Mutational analysis of a minibinder against a Sulfuracidifex protein

The target was the dinitrogenase iron-molybdenum cofactor biosynthesis domain-containing protein from Sulfuracidifex.

Target sequence: MICTTVDKDMRIQVFSKGELMILYDPEKKEVVYKEDNVALKSKARRPEATKECIKLKADTILGAHGSFCFPSFMMGRKAGKKLIYADPGTPVFEVKGKEVTISEVLYSSFTAMKERLTEHHT

Starting binder sequence: VEVELPEEDAEQILEVYRRRRGNPDYPDPFFYYRRDPEKKTYRFRFPSERDAFRFAAVISAGA

In silico complex, binder last:
Amino acid sequence: MICTTVDKDMRIQVFSKGELMILYDPEKKEVVYKEDNVALKSKARRPEATKECIKLKADTILGAHGSFCFPSFMMGRKAGKKLIYADPGTPVFEVKGKEVTISEVLYSSFTAMKERLTEHHT
Amino acid sequence: VEVELPEEDAEQILEVYRRRRGNPDYPDPFFYYRRDPEKKTYRFRFPSERDAFRFAAVISAGA
């Protein structure tokens, strides 16, 4: 089972922006769980989305490129999950995903920090 | 490992890094960067994945 966040067109989106959280069975090509992404209400969206995927007992967590900042990556690894990423906008039914690398963690951490800083007046 | 960022984003991230570096819980990474004024970007280079990970850890540390 793959947990990820998507838009209304079932295209993967970064954890901080995806409107829906889903569990997807890639063998049957079926969505078996679909609800609003509650992480969007959190101040720490990427870690909260990762936490929710772990609660849903997915074995694999898929994030659009930019989703696995350092806290999310550590949380997913500590929970023993396979962590993969793909380009945002990819239809979930077509996704193959790449294993999250340290370069991806760095990129995602920069993206998360940029989002946080745009909320500050400096 | 290389990352290229818009100038504004890079300068804000470097300010965060400068504020948070030197924490004994998070070893300081070795890295360097070069500004490209024509593209208005910075290019960061981390000699190892360990340095990239350490930088990510430092800027992600809770205040």

All structures and changes in binding described here were predicted by computation, and none was measured.

The first variant combined D9→A in the binder's first helix with F55→Y in its second. Neither original residue had assignable contacts, because the starting design could not be placed reliably on the target. The model expected binding to hold about level. The variant also lacked a dependable pose, and the starting design remained the current lead.

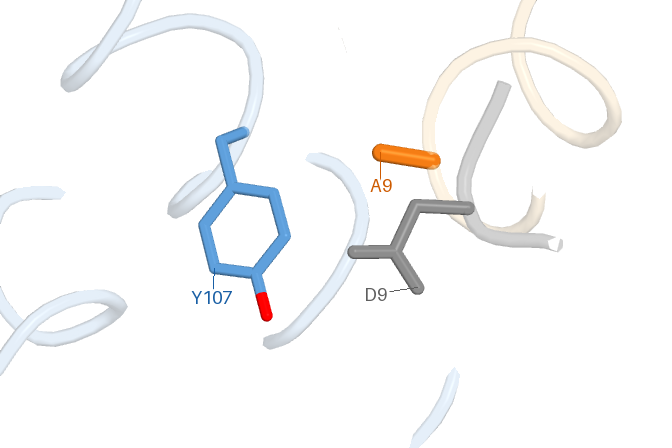
D9→A near target Y107, with the old binder laid onto the new pose; the old side chain is gray, the new one orange and target residues blue. Throughout, dashed lines are the polar contacts of just the one model drawn; only those that persist from model to model count as bonds in the text.

Q12→E placed a negative charge in the first helix, again where no contacts were known. The resulting complex was likely no different in strength from that of the current lead. Its arrangement remained uncertain, and the mutation was not kept.

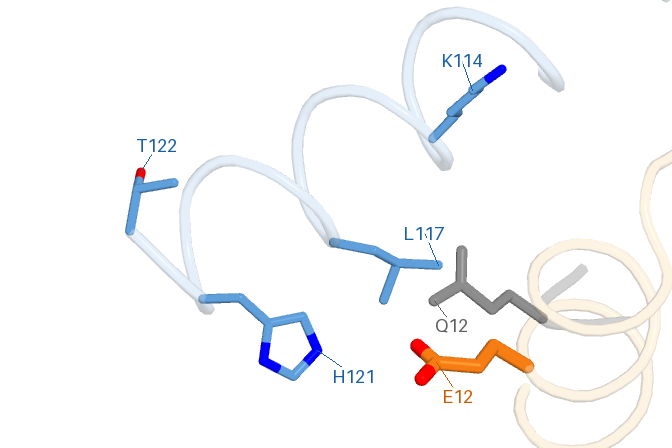
Q12→E with target K114, L117, H121 and T122.

A57→E replaced a small residue of the second helix, also without a known partner, with an acidic one. This was expected to leave binding essentially unchanged. Glutamate alone did not settle the binder on the target, and it was set aside.

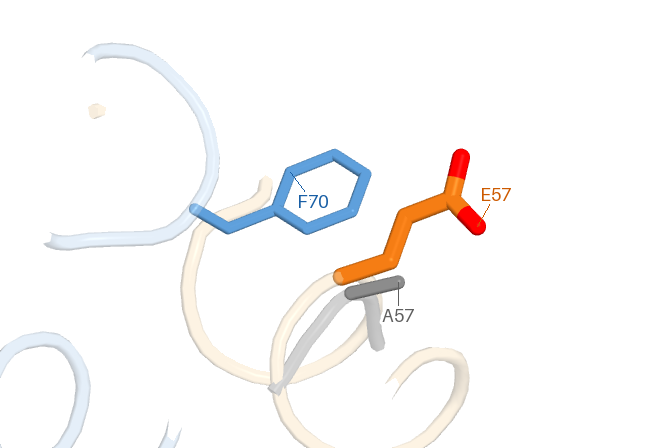
A57→E with target F70.

D9→M exchanged the unplaced aspartate of the first helix for a long nonpolar side chain. Given this mutation, the model expected largely unaltered binding. M9 did rest against target F110 and K114, but this brought no evident advantage and the variant was dropped.

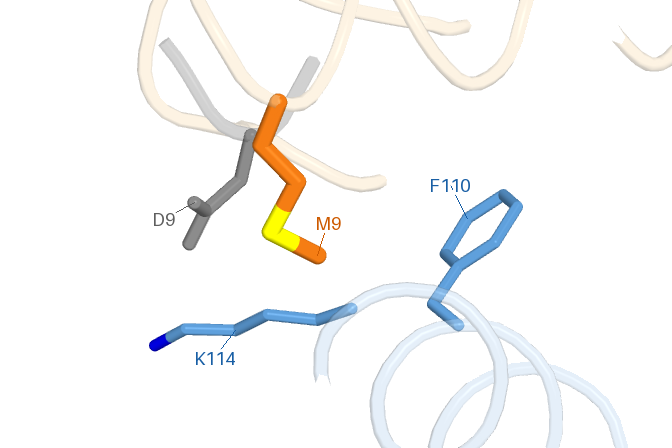
D9→M with target F110 and K114.

The next variant paired A57→E with S60→Y, both at second-helix positions with no defined contacts. It was predicted to grip the target far more firmly and became the current lead. E57 lay against target F70, while Y60 packed among C69, P71, S109 and A112 and formed a backbone hydrogen bond to R116. The large ring plausibly anchored the helix in a way serine could not. A57→E had been insufficient alone, but S60→Y was not tested alone, so the gain may have required both.

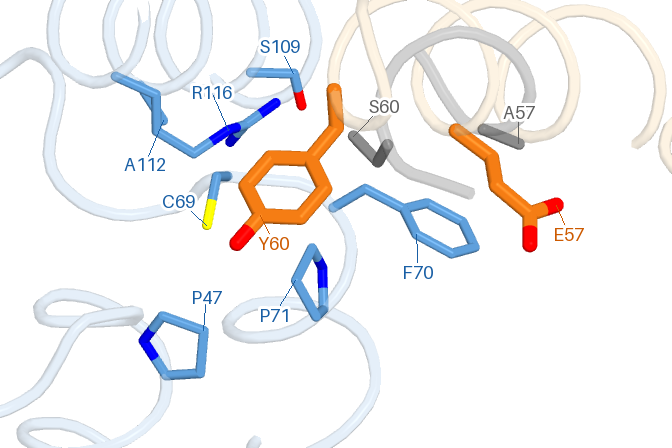
S60→Y and A57→E with target C69, F70, P71, S109, A112 and R116.

E49→D and Y60→H were then made together in the second helix. Binder E49 had no persistent partner, whereas Y60 occupied the site around target P71 and A112. The model expected binding to fall sharply, and the pair was rejected. No reliable pose remained. The smaller, more polar histidine may have filled the site poorly, although the shortened acid could also have contributed.

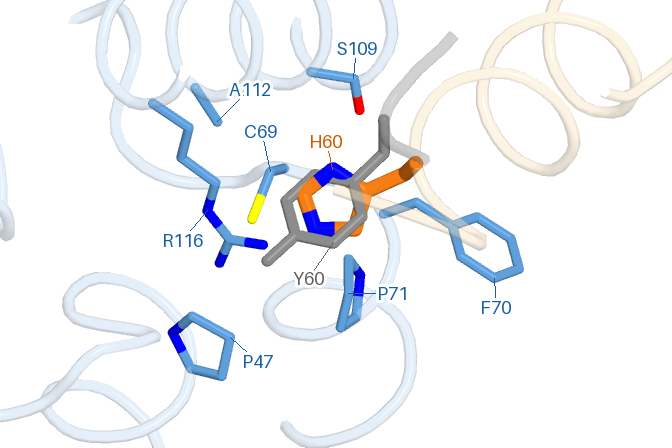
Y60→H with target C69, P71, S109, A112 and R116.

E57→L substituted a branched hydrocarbon for the glutamate lying against target F70. The complex was likely much looser than with the current lead, and E57 was retained. The binder lost its defined placement. Leucine might seem a natural partner for phenylalanine, so the contact did not explain the loss; the reach or polar tip of glutamate may have mattered.

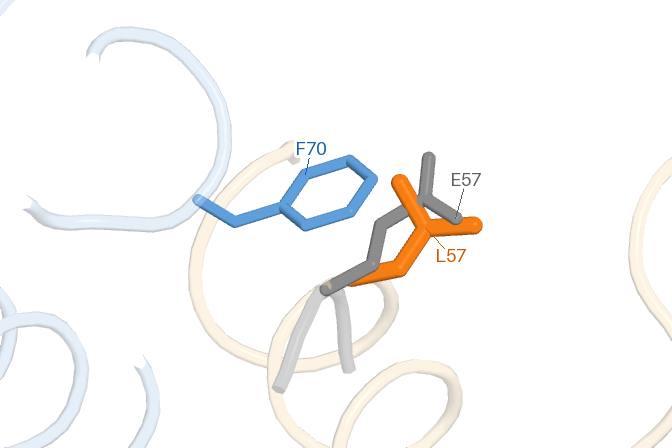
E57→L with target F70.

A52→D introduced a charge where the binder's second helix touched target I102. The mutation was expected to weaken the complex severely and was discarded. The pose became uncertain, probably because a carboxylate pressed against isoleucine gives up water without gaining a polar partner.

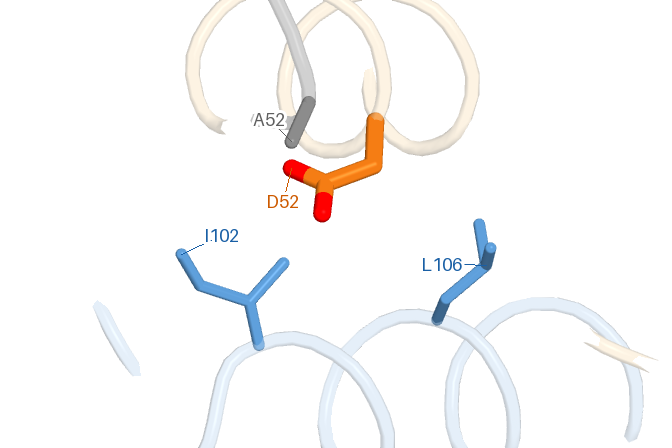
A52→D with target I102 and L106.

I13→Y enlarged a first-helix residue that packed against target F110. The model expected greatly improved binding, and this variant became the current lead. Y13 kept the F110 contact, reached L106 and formed a hydrogen bond to the backbone of Y107. Elsewhere, binder V3, L5 and V16 gained contacts with target I102, S103 and F110, respectively, while binder D9, F53 and A56 lost contacts with F110, V105 and L106. Tyrosine appeared to suit this site by covering a nonpolar surface while also engaging the main chain.

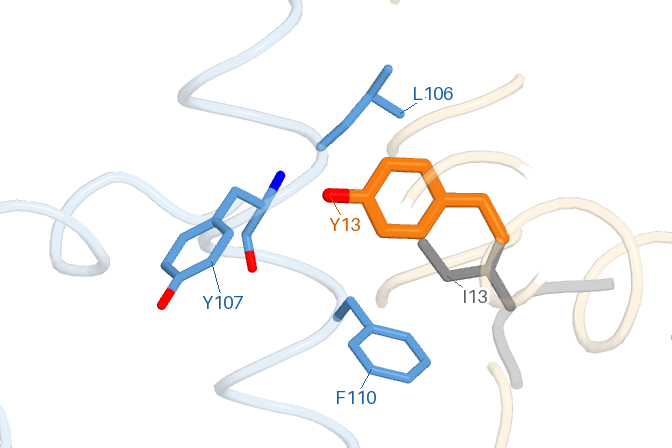
I13→Y with target L106, Y107 and F110.

The following variant combined the reversion Y13→I with Y60→H, altering the tyrosine beside target L106, Y107 and F110 and the one beside P71, A112 and R116. Its predicted grip was far weaker, and both tyrosines stayed. It could not be placed with confidence. Since the previous lead had adopted a pose with I13 and differed from this variant only at position 60, histidine appeared to be a poor substitute there.

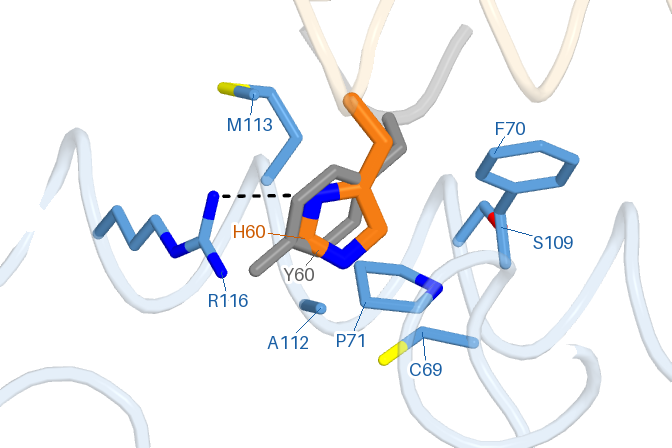
Y60→H with target C69, F70, P71, S109, A112 and R116.

D9→H and Y13→R changed the first helix, where D9 only grazed target Y107 and Y13 bonded to its backbone while packing on L106 and F110. The model expected binding to fall, and neither mutation was kept. H9 packed against and hydrogen-bonded to Y107 and T111. R13 bonded to the F110 backbone and touched F110 and K114, but no longer reached L106, and binder Q12 and V16 left F110. Repulsion between R13 and target K114, together with the altered packing, may have outweighed the new bonds, though the two mutations were not separated.

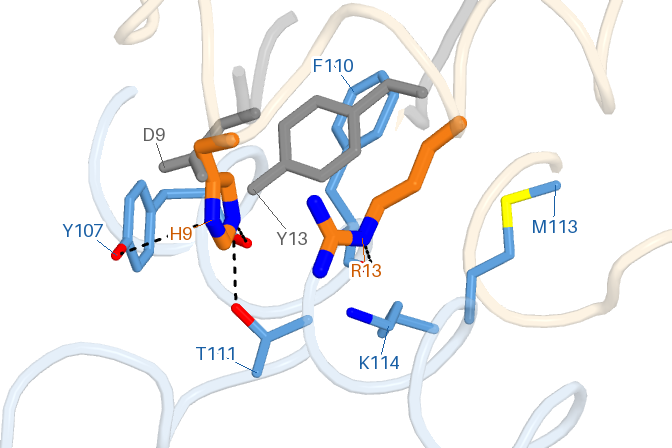
Y13→R and D9→H with target Y107, F110, T111 and K114, the old binder laid onto the new pose.

A52→G and Y60→L removed the methyl group touching target I102 and the ring lying by C69, P71 and A112. The complex was likely far looser, and the current lead stood. No dependable pose was found. Glycine tends to destabilize helices and leucine lacks the breadth of tyrosine, so either could have been responsible.

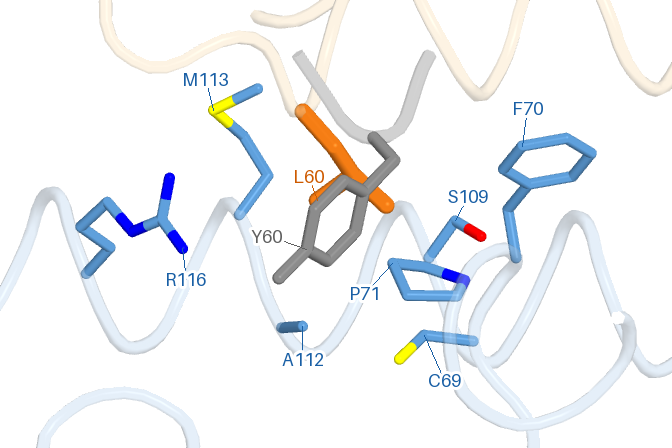
Y60→L with target C69, F70, P71, S109, A112 and R116.

V16→L lengthened a first-helix side chain that rested on target F110. This was expected to weaken the complex greatly and was not adopted. The binder no longer had a clear placement, suggesting that shape mattered here as well as hydrophobicity.

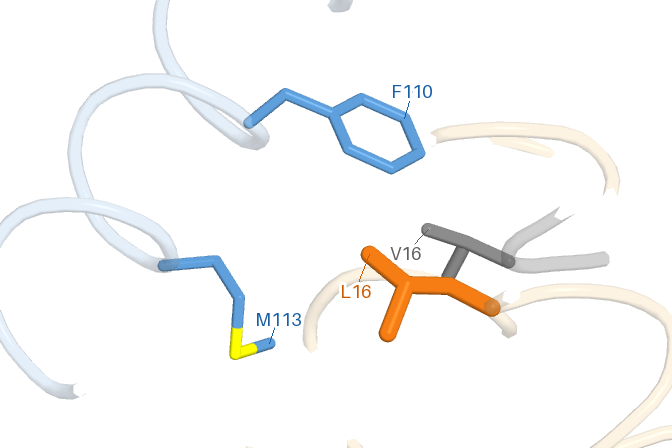
V16→L with target F110 and M113.

A63→V enlarged the binder's terminal loop residue, which had no lasting contact with the target. The model expected strongly diminished binding, so alanine was kept. The pose became unreliable, a result the contacts did not explain.

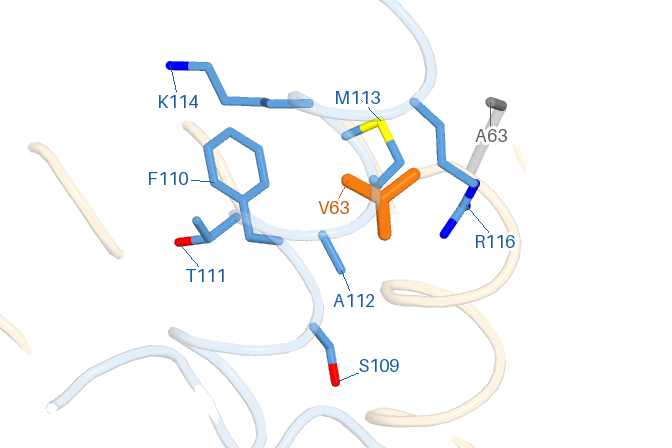
A63→V with target residues S109 to K114 and R116, the variant laid onto the earlier design's pose.

A61→N put a polar amide at the end of the second helix, where alanine only brushed target R116. The variant was predicted to grip more firmly and became the current lead. N61 itself still scarcely reached R116. However, binder Y60 gained packing on F70 and a hydrogen bond to T122, and binder F53 exchanged R77 for V105. The benefit was therefore probably indirect, perhaps through a small adjustment of the helix end.

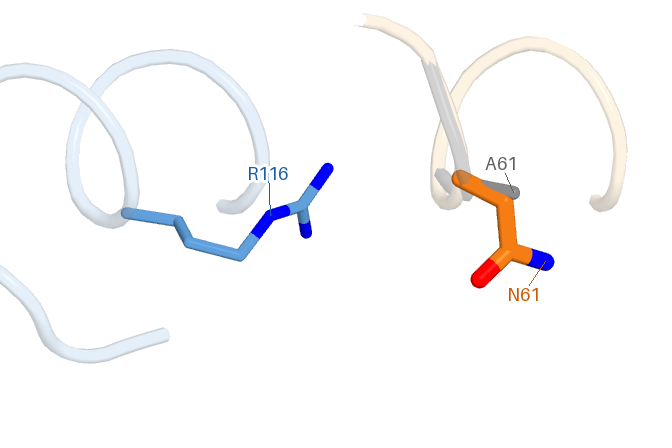
A61→N with target R116.

Y13→F removed the hydroxyl from the residue that packed on target L106 and F110 and bonded to the Y107 backbone. The model expected binding to fall, and tyrosine was retained. F13 preserved the packing but lost the hydrogen bond, while binder F53 moved from V105 back to R77. This comparison suggested that the hydroxyl contributed beyond the ring alone.

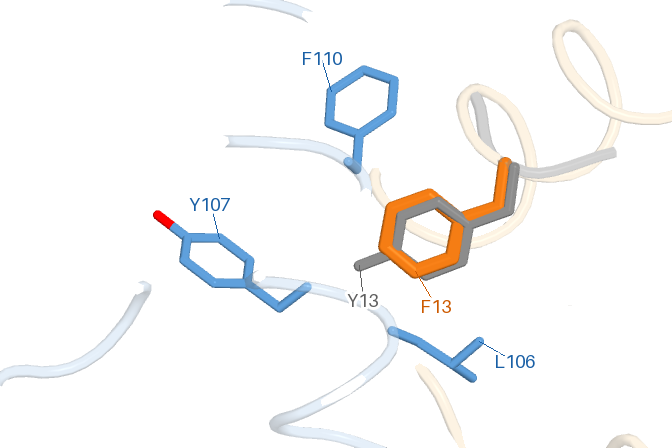
Y13→F with target L106, Y107 and F110.

A52→L placed a larger nonpolar residue at the contact with target I102. The complex was likely about as tight as with the current lead, which was kept. L52 still touched I102; binder F53 traded V105 for M74 and R77, Y60 packed on T122, and V3 left S103. Considered beside A52→D, this implied that the site tolerated bulk more readily than negative charge.

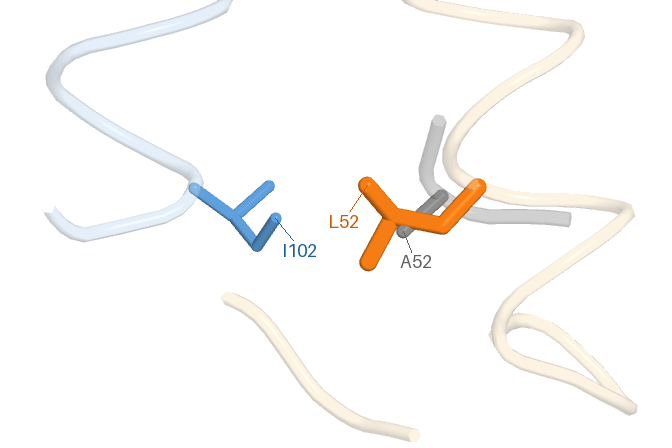
A52→L with target I102.

E57→L was tried again, now alongside Y13 and N61, with the glutamate still resting on target F70. It was expected to weaken the complex severely and was rejected. The pose was again lost, indicating that the intervening gains had not made leucine acceptable here.

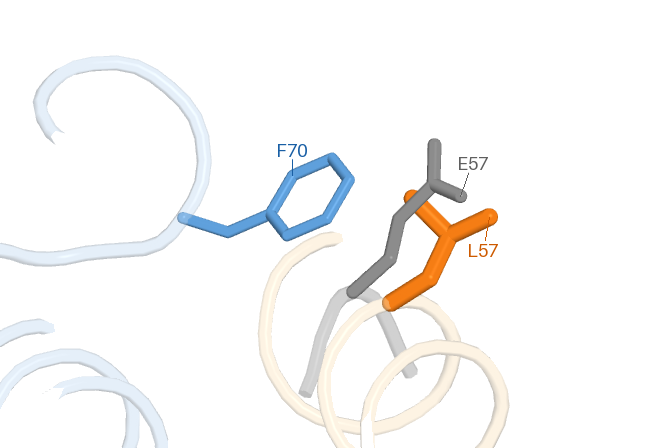
E57→L with target F70.

A56→M lengthened a second-helix residue that lay at the edge of contact with target F70, I102, V105, L106 and S109. The model expected much diminished binding, and the mutation was discarded. No reliable pose survived. With so many close neighbors, alanine probably occupied a space too shallow for methionine.

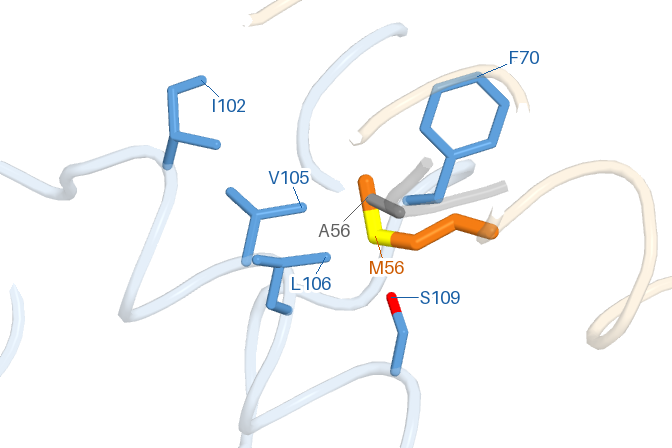
A56→M with target F70, I102, V105, L106 and S109.

The best design overall was thus the one obtained with A61→N, carrying I13→Y, A57→E and S60→Y as well. It had a confidently modelled interface and was predicted to bind far better than the starting design.

Final binder sequence: VEVELPEEDAEQYLEVYRRRRGNPDYPDPFFYYRRDPEKKTYRFRFPSERDAFRFAEVIYNGA

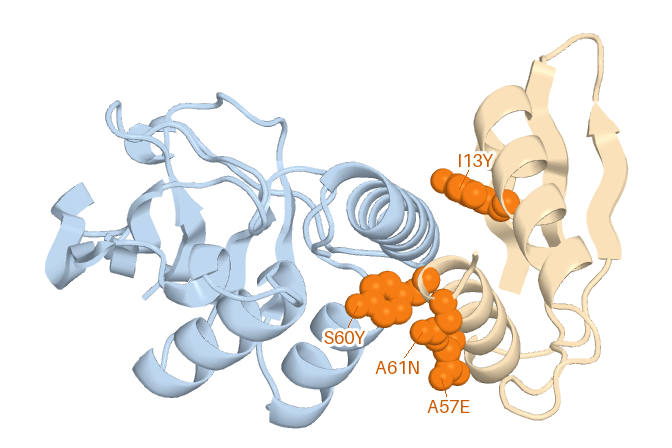
The final complex, with the target pale blue, the binder pale orange and side chains that differ from the start as orange spheres.

The predictions favored a binder that covered the target's largely nonpolar surface from I102 to F110 and extended to C69, F70 and P71. Binder V3, L5, A52, F53 and F55 supplied nonpolar packing around target I102 to L106, with F53 also reaching F73, while Q12, V16 and I59 gathered around F110. Tyrosine was preferred at binder position 13, where it joined packing with a bond to the Y107 backbone, and at position 60, where it lay among target C69, F70, P71, S109 and A112 and bonded to R116 and T122. Glutamate was favored at 57 and asparagine at 61. The modelled interface also included a salt bridge from binder E49 to target R77 and a backbone hydrogen bond from G62 to R116, although neither was tested in isolation.

The predictions also favored keeping alanine at binder positions 56 and 63, valine at 16 and a nonpolar side chain at 52. They argued against leucine at 57, aspartate at 52, removal of the hydroxyl at 13 and added bulk at 16, 56 or 63. On evidence from paired mutations, smaller residues at 60 and a positive charge near target K114 were also best avoided.